The target is a cyclase/dehydrase from Streptosporangiales.

Target sequence: MADRTTSSITIGAGRSPIMTVIADFASYPEWAGQVKSARVLSADADGRPATVRFALDAGVISDEYTLAYTWHGEDSVDWNIAEAGKMVSGLTGSYRLADEGGGTEVTYELAVDLKVPMIGMIRRKAEKVIIDTALKGLKKRVEAS

Starting minibinder sequence: DEYERLIKTLERLKNDFVKKDKTETADQVKDLYRDSREYIDKNNASPETIIGILFIFLMIMMH

The predicted pose of the binder on its target:
Amino acid sequence: MADRTTSSITIGAGRSPIMTVIADFASYPEWAGQVKSARVLSADADGRPATVRFALDAGVISDEYTLAYTWHGEDSVDWNIAEAGKMVSGLTGSYRLADEGGGTEVTYELAVDLKVPMIGMIRRKAEKVIIDTALKGLKKRVEAS
Amino acid sequence: DEYERLIKTLERLKNDFVKKDKTETADQVKDLYRDSREYIDKNNASPETIIGILFIFLMIMMH
């Protein structure tokens, strides 16, 4: 696991409800920060999203990219770039879900690669903030259901 | 100029996040903003590098 940033959170729900929220990409604009849209382009044999097109827009800066998702039951999901954006050249990550007594431990791994040079320390710190923000958002969304 | 416009955008993204998030994550974003500005200023970062940093903040706002 070289060059991946990771963190974990405990969510007070079973694995199935958590995976349902993770897979509901069309609803991401409601809870996942500044996602303008997340459109499912294809599904796998089990009917789960296989490719998803994300649009980000902050006025002066915008990008679109496509991620390919691989689902492993209710245990984990991982993704990588399928179609790079203007800035994003790599976006690899995963969620892993493990039972933890009265809830689920969710571990998020992320590596972001951009088309411009960037200092590794700032990138790692940024990846940590992205991960922590995403985990807290997911927890909040799942537990409010 | 473009440098100033990019710096103002970076500050706006940080401020927007901090307005919406009142937890320790807001402190993390403020710390990252400070580190990013120190890097930009110390290294006379190019507009391309600043755009890359802006995109990271956009991704934070996304997740």

All structures and binding effects described here come from computation rather than measurement.

## Step 1: Two glutamates

The first step applies E24→Q/E48→D to the starting design, the initial template. In the binder, loop residue E24 only grazes target K136, and E48 in helix 3 only grazes target V116.

Predicted affinity hardly moves, and the template stays. Q24 has no lasting target contact, while D48 remains at the fringe of target V116. Both positions probably lie too far out for such mild swaps to matter.

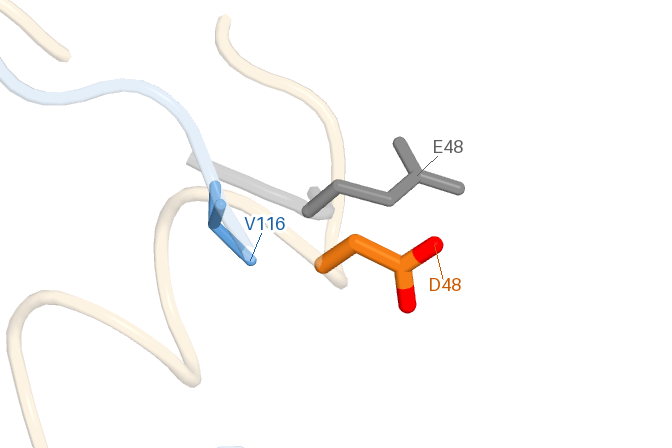
Binder E48→D beside target V116, with the old side chain in gray, the new one in orange and the target in blue. These views use one predicted model apiece and draw its polar contacts as dashes; the text counts only contacts that most of the models share.

## Step 2: Alanine at 62

M62→A shortens a side chain at the end of binder helix 3. The methionine rests against target V35, F54 and L56, and its backbone hydrogen-bonds to that of target G33.

The swap is expected to leave affinity about the same and is not kept. A62 touches target Q34 and L56, which suggests that methionine's full length is dispensable here.

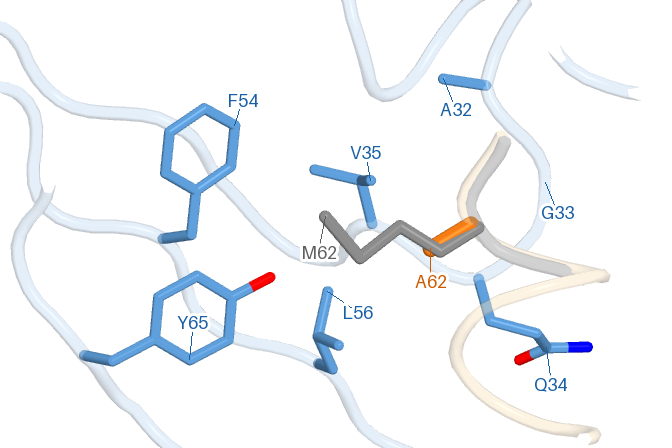
Binder M62→A among target G33, Q34, V35, F54 and L56.

## Step 3: Lysine at 51

I51→K puts a charge into binder helix 3, where the isoleucine leans on target M87.

Predicted affinity rises, and K51 enters the template. The lysine lies against target I61, which binder F55 stops touching, and binder T25 gains packing with target K136. No salt bridge appears, so lysine may help through its long hydrocarbon stem, which can cover a nonpolar surface while the charged tip stays in water.

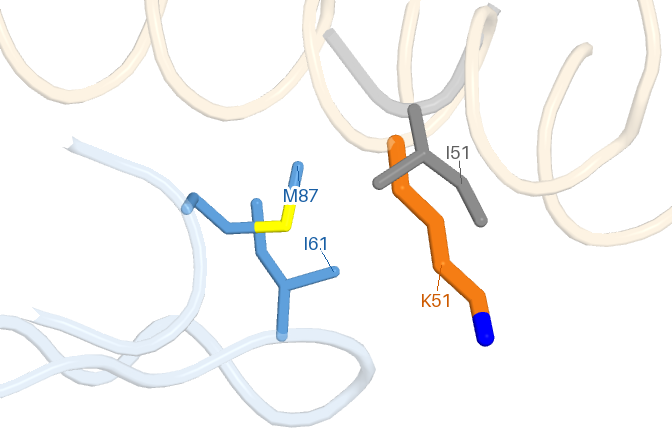
Binder I51→K with target I61 and M87.

## Step 4: Glycine at 23

T23→G removes a binder loop side chain that touches target T133 and K136.

Little changes in predicted affinity, so the template retains T23. The glycine makes no persistent contact, but binder D21 forms a salt bridge with target K136, perhaps offsetting the loss.

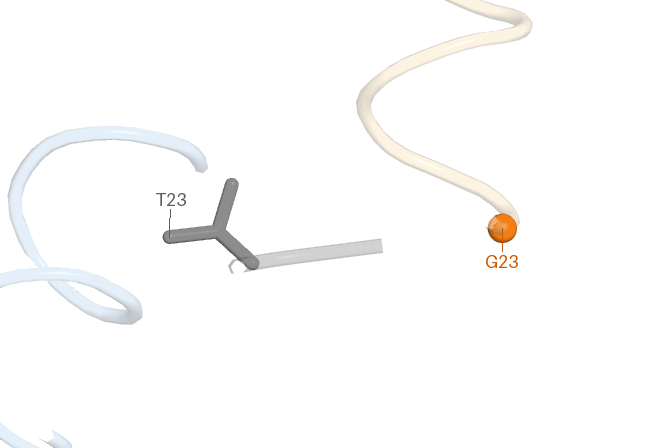
Binder T23→G, with the old binder laid onto the new pose and no target residue near enough to draw.

## Step 5: Positions 24 and 55

E24→G/F55→I alters both the loop and helix 3. Binder E24 just reaches target K136, whereas F55 spreads across target L56, D63, Y65, M87, V88 and L114.

The pair is expected to enhance affinity, and both swaps are carried forward. G24 stays marginal to the interface, and I55 meets target L56, I61 and M87. Binder L58 also picks up target D57, and binder M59 picks up target V88. A smaller residue at 55 may let the helix settle more closely, but glycine could also relax the loop, so neither swap can take the credit alone.

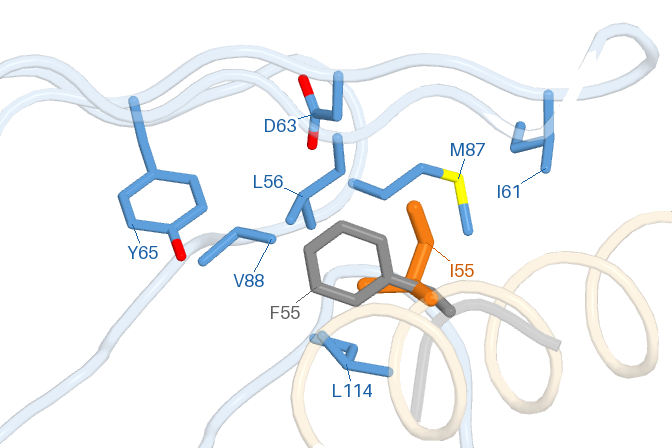
Binder F55→I amid target L56, I61, D63, Y65, M87, V88 and L114.

## Step 6: Serine at 25

T25→S takes a methyl group off the binder loop. The threonine sits against target D132 and K136 and hydrogen-bonds to target T133.

Predicted affinity falls, and T25 stays. Serine touches only target T133, without the hydrogen bond. New contacts from binder Q28 to target K136 and from binder L32 to target V129 do not make up the difference. The methyl group probably both adds packing and holds the hydroxyl in position.

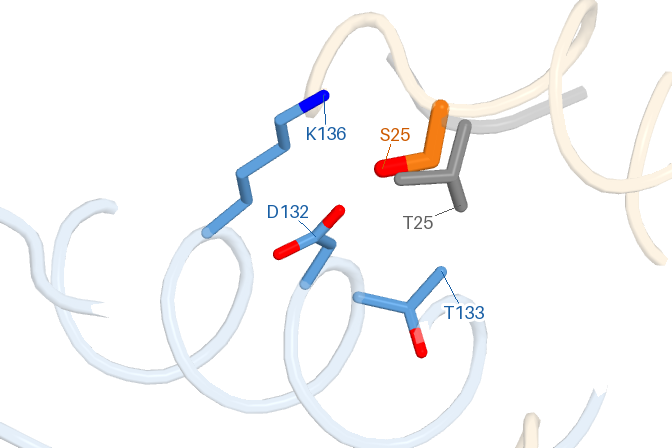
Binder T25→S next to target D132, T133 and K136.

## Step 7: Alanine at 20

K20→A trims a lysine in binder helix 1 that merely brushes target Q34.

With predicted affinity essentially level, the swap is set aside. A20 is just as peripheral, and binder R5 gains a contact with target V60. The lysine's charge seems to contribute little in this template.

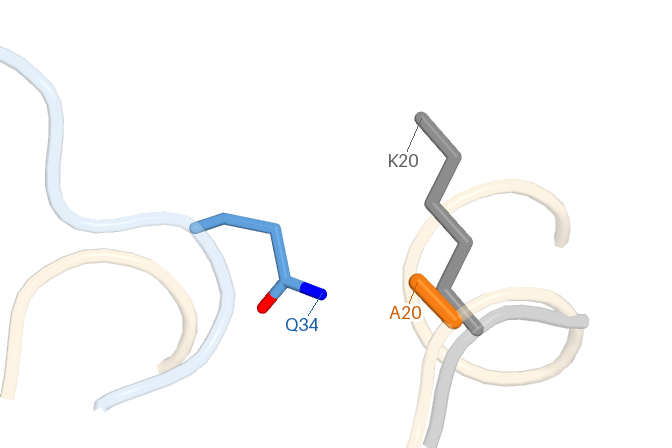
Binder K20→A near target Q34.

## Step 8: Positions 48 and 58

E48→D/L58→M makes conservative swaps in binder helix 3. E48 skims target M87 and V116, while L58 lies over target L56, D57 and A58.

No appreciable change in affinity is expected, and the template stands. D48 remains at the margin, and M58 keeps leucine's partners while adding target I61. A flexible hydrophobic residue of similar size apparently fits, though an extra contact need not bring a benefit.

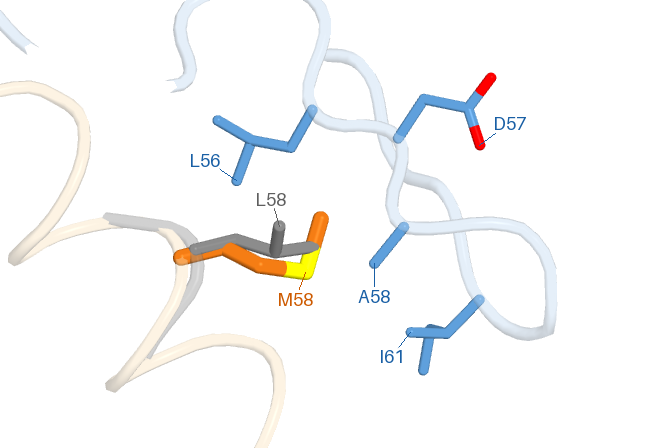
Binder L58→M against target L56, D57, A58 and I61.

## Step 9: Positions 25 and 62

In T25→N/M62→V, the outgoing binder threonine touches target D132 and K136 and hydrogen-bonds to target T133. The outgoing methionine contacts target V35, F54 and L56.

Predicted affinity rises, making this variant the template. N25 touches the same target residues as threonine and hydrogen-bonds to both T133 and K136. V62 retains methionine's partners and adds target S37. Binder K20, T23 and L32 also gain contacts with target Q34, G137 and V129, respectively. An amide can donate and accept hydrogen bonds through separate atoms, which plausibly suits this polar patch, but valine may share in the gain.

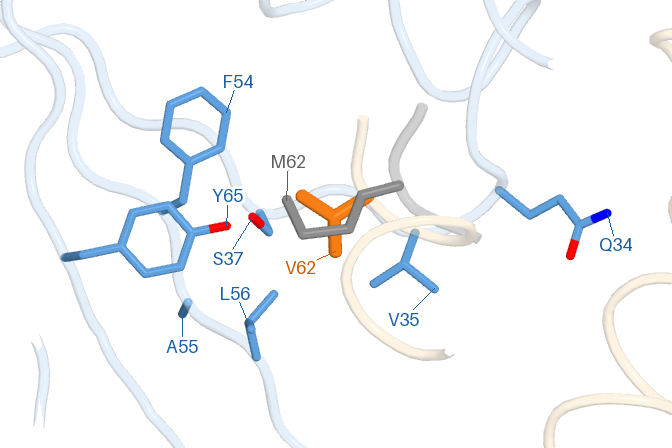
Binder M62→V with target V35, S37, F54 and L56.

## Step 10: Isoleucine at 25

N25→I puts a nonpolar side chain in place of the binder amide that rests on target D132, T133 and K136 and hydrogen-bonds to the latter two.

This swap is expected to reduce affinity, so N25 remains. Isoleucine still touches target D132 and T133, but the hydrogen bonds vanish, and binder T23 shifts from target T133 and G137 to K136. Taken with the serine result, this suggests that position 25 needs both a polar group and the right shape to deliver it.

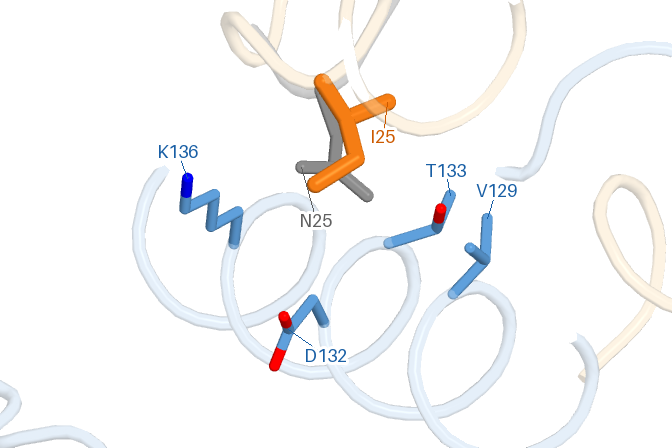
Binder N25→I beside target V129, D132, T133 and K136.

## Step 11: Positions 12 and 61

R12→T/M61→A shortens side chains in binder helices 1 and 3. R12 hydrogen-bonds to the backbone of target A58. M61 touches target V35 and forms backbone-to-backbone hydrogen bonds with target Q34 and V35.

Predicted affinity holds roughly steady, and neither swap is adopted. T12 loses regular contact with the target, whereas A61 touches target Q34 and keeps the backbone bond to it. Such bonds need no particular side chain, which may explain the tolerance at 61. Added packing by binder T23 and I60 may also compensate.

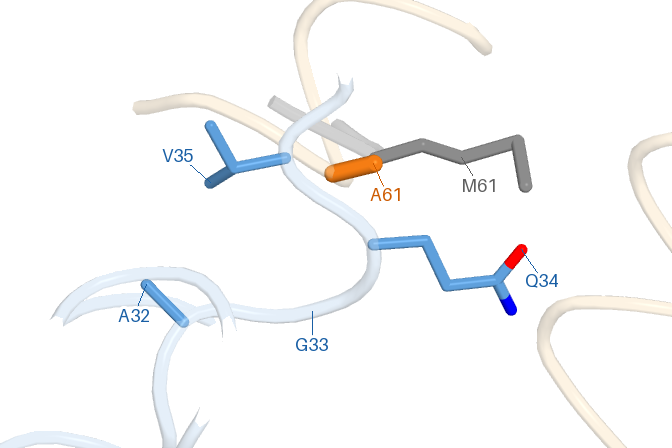
Binder M61→A along target A32, G33, Q34 and V35.

## Step 12: Glutamate at 32

L32→E introduces an acid into binder helix 2, where leucine covers target K125, A126 and V129.

Predicted affinity falls, and the template keeps L32. Glutamate contacts only target V129 and forms no salt bridge with target K125, which also loses its packing with binder D35. Despite the nearby lysine, this surface seems to call for a nonpolar partner, likely because partly burying a carboxylate is costly.

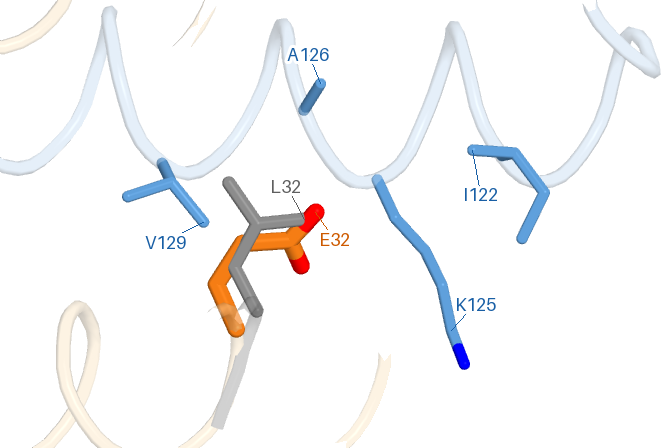
Binder L32→E facing target I122, K125, A126 and V129.

## Step 13: Positions 35 and 58

Next comes D35→L/L58→G. Binder D35, in helix 2, touches target K125 and forms a salt bridge with it, while binder L58 covers target L56, D57 and A58.

Together the swaps are expected to reduce affinity, and both are dropped. L35 still touches target K125 but cannot pair with its charge, and G58 scarcely reaches the target. Binder L6, R12 and K20 lose contacts too. The missing salt bridge, the vacated space and glycine's tendency to loosen helices could each contribute.

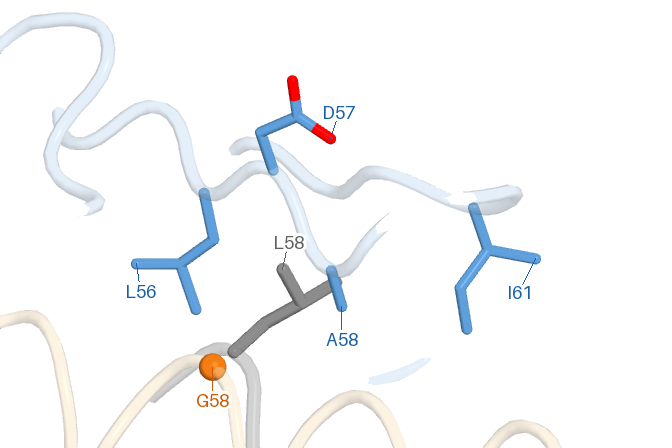
Binder L58→G with target L56, D57, A58 and I61.

## Step 14: Positions 29 and 58

V29→E/L58→F combines a new charge with an aromatic ring. Binder V29, in helix 2, lightly touches target V129 and T133, and binder L58 again starts on target L56, D57 and A58.

Predicted affinity falls sharply, leaving the template unchanged. E29 makes little contact, while F58 trades target A58 for Q34. Binder L13 also loses target A58, and binder F17 and T23 lose target T133. The ring may displace the binder, or glutamate may disturb the packing between its helices; this step cannot separate the two.

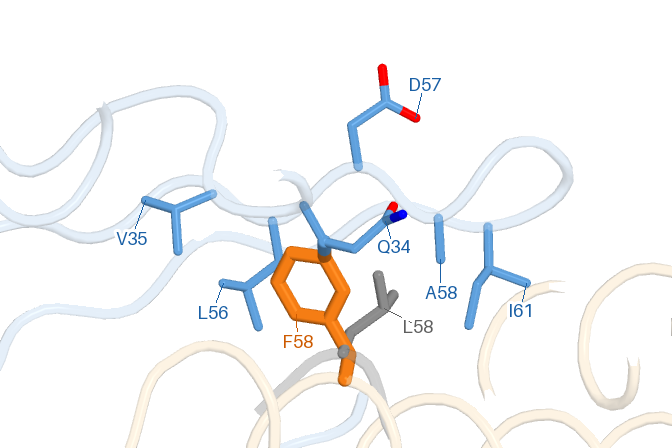
Binder L58→F among target Q34, L56, D57 and A58.

## Step 15: Leucine at 56

I56→L moves a branch point in binder helix 3 without changing side-chain size. The isoleucine nestles against target L114, M118 and A126.

Predicted affinity rises, and the swap joins the template. Leucine keeps those partners and reaches target V112 as well. Binder I60 gains target T133, although binder M61 loses its backbone bond to target V35. Branching farther from the backbone probably fits this hydrophobic pocket better, and it generally suits a helix.

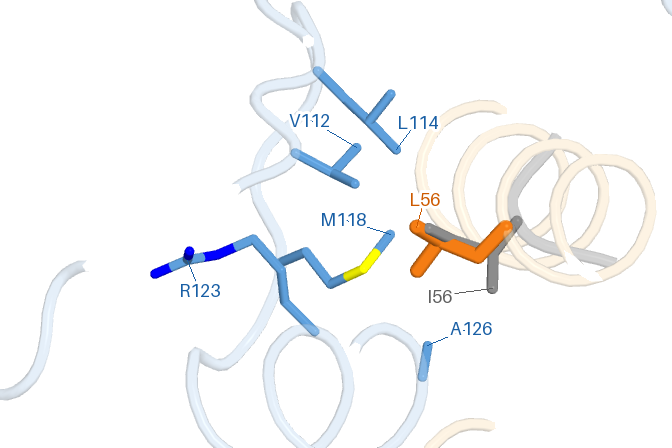
Binder I56→L surrounded by target V112, L114, M118, R123 and A126.

## Step 16: Positions 9 and 62

T9→V/V62→I makes two binder sites more hydrophobic. T9, in helix 1, touches target V60, and V62 touches target F54 and L56.

Affinity is predicted to stay much the same, so neither swap is retained. V9 keeps threonine's contact and I62 adds target S37, while binder M61 loses its packing with target Q34. Extra hydrophobicity appears to offer little at these sites.

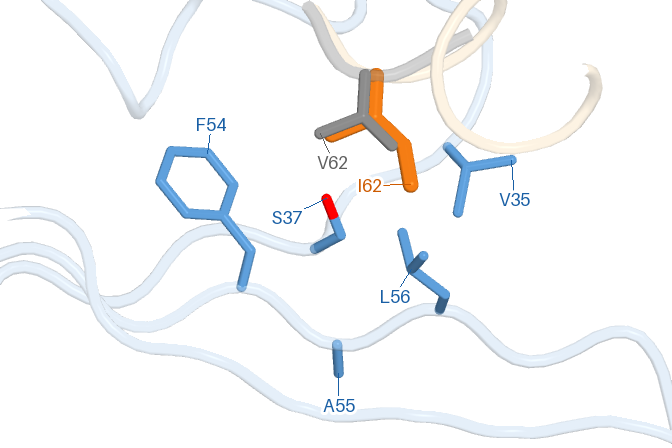
Binder V62→I near target V35, S37, F54 and L56.

## What the predictions favor

The best design overall is the template from step 15, carrying E24→G/T25→N/I51→K/F55→I/I56→L/M62→V. Its predicted affinity is far above that of the start, and its interface is modelled with confidence.

Final sequence: DEYERLIKTLERLKNDFVKKDKTGNADQVKDLYRDSREYIDKNNASPETIKGILILFLMIMVH

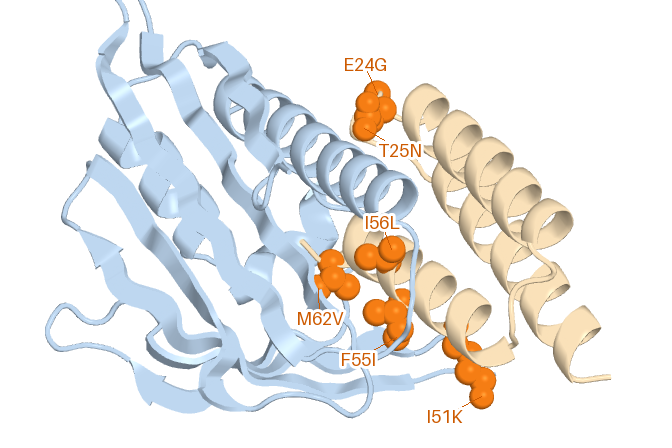
The whole final complex, with the target in pale blue, the binder in pale orange and side chains that differ from the start as orange spheres.

The predictions favor a binder whose helix 3 presents a largely aliphatic face. Leucine is preferred to isoleucine at 56, against target V112, L114, M118 and A126, and leucine or methionine serves at 58. Isoleucine at 55 and valine at 62 belong to favorable pairs of swaps, although 62 accepts several sizes and 61 appears to tolerate alanine. Binder M59 and I60 extend this face but were never varied. At 51, beside target I61 and M87, lysine is favored over isoleucine.

Against the target helix running through K125 and K136, the favored binder offers a nonpolar leucine at 32 and a hydrogen-bonding residue at 25, where asparagine reaches both target T133 and K136. It also keeps D35 paired with target K125, though that bridge was not tested alone.

The predictions argue against serine or isoleucine at binder position 25 and glutamate at 32. They also disfavor D35→L/L58→G and especially V29→E/L58→F, without showing which member of each pair is responsible.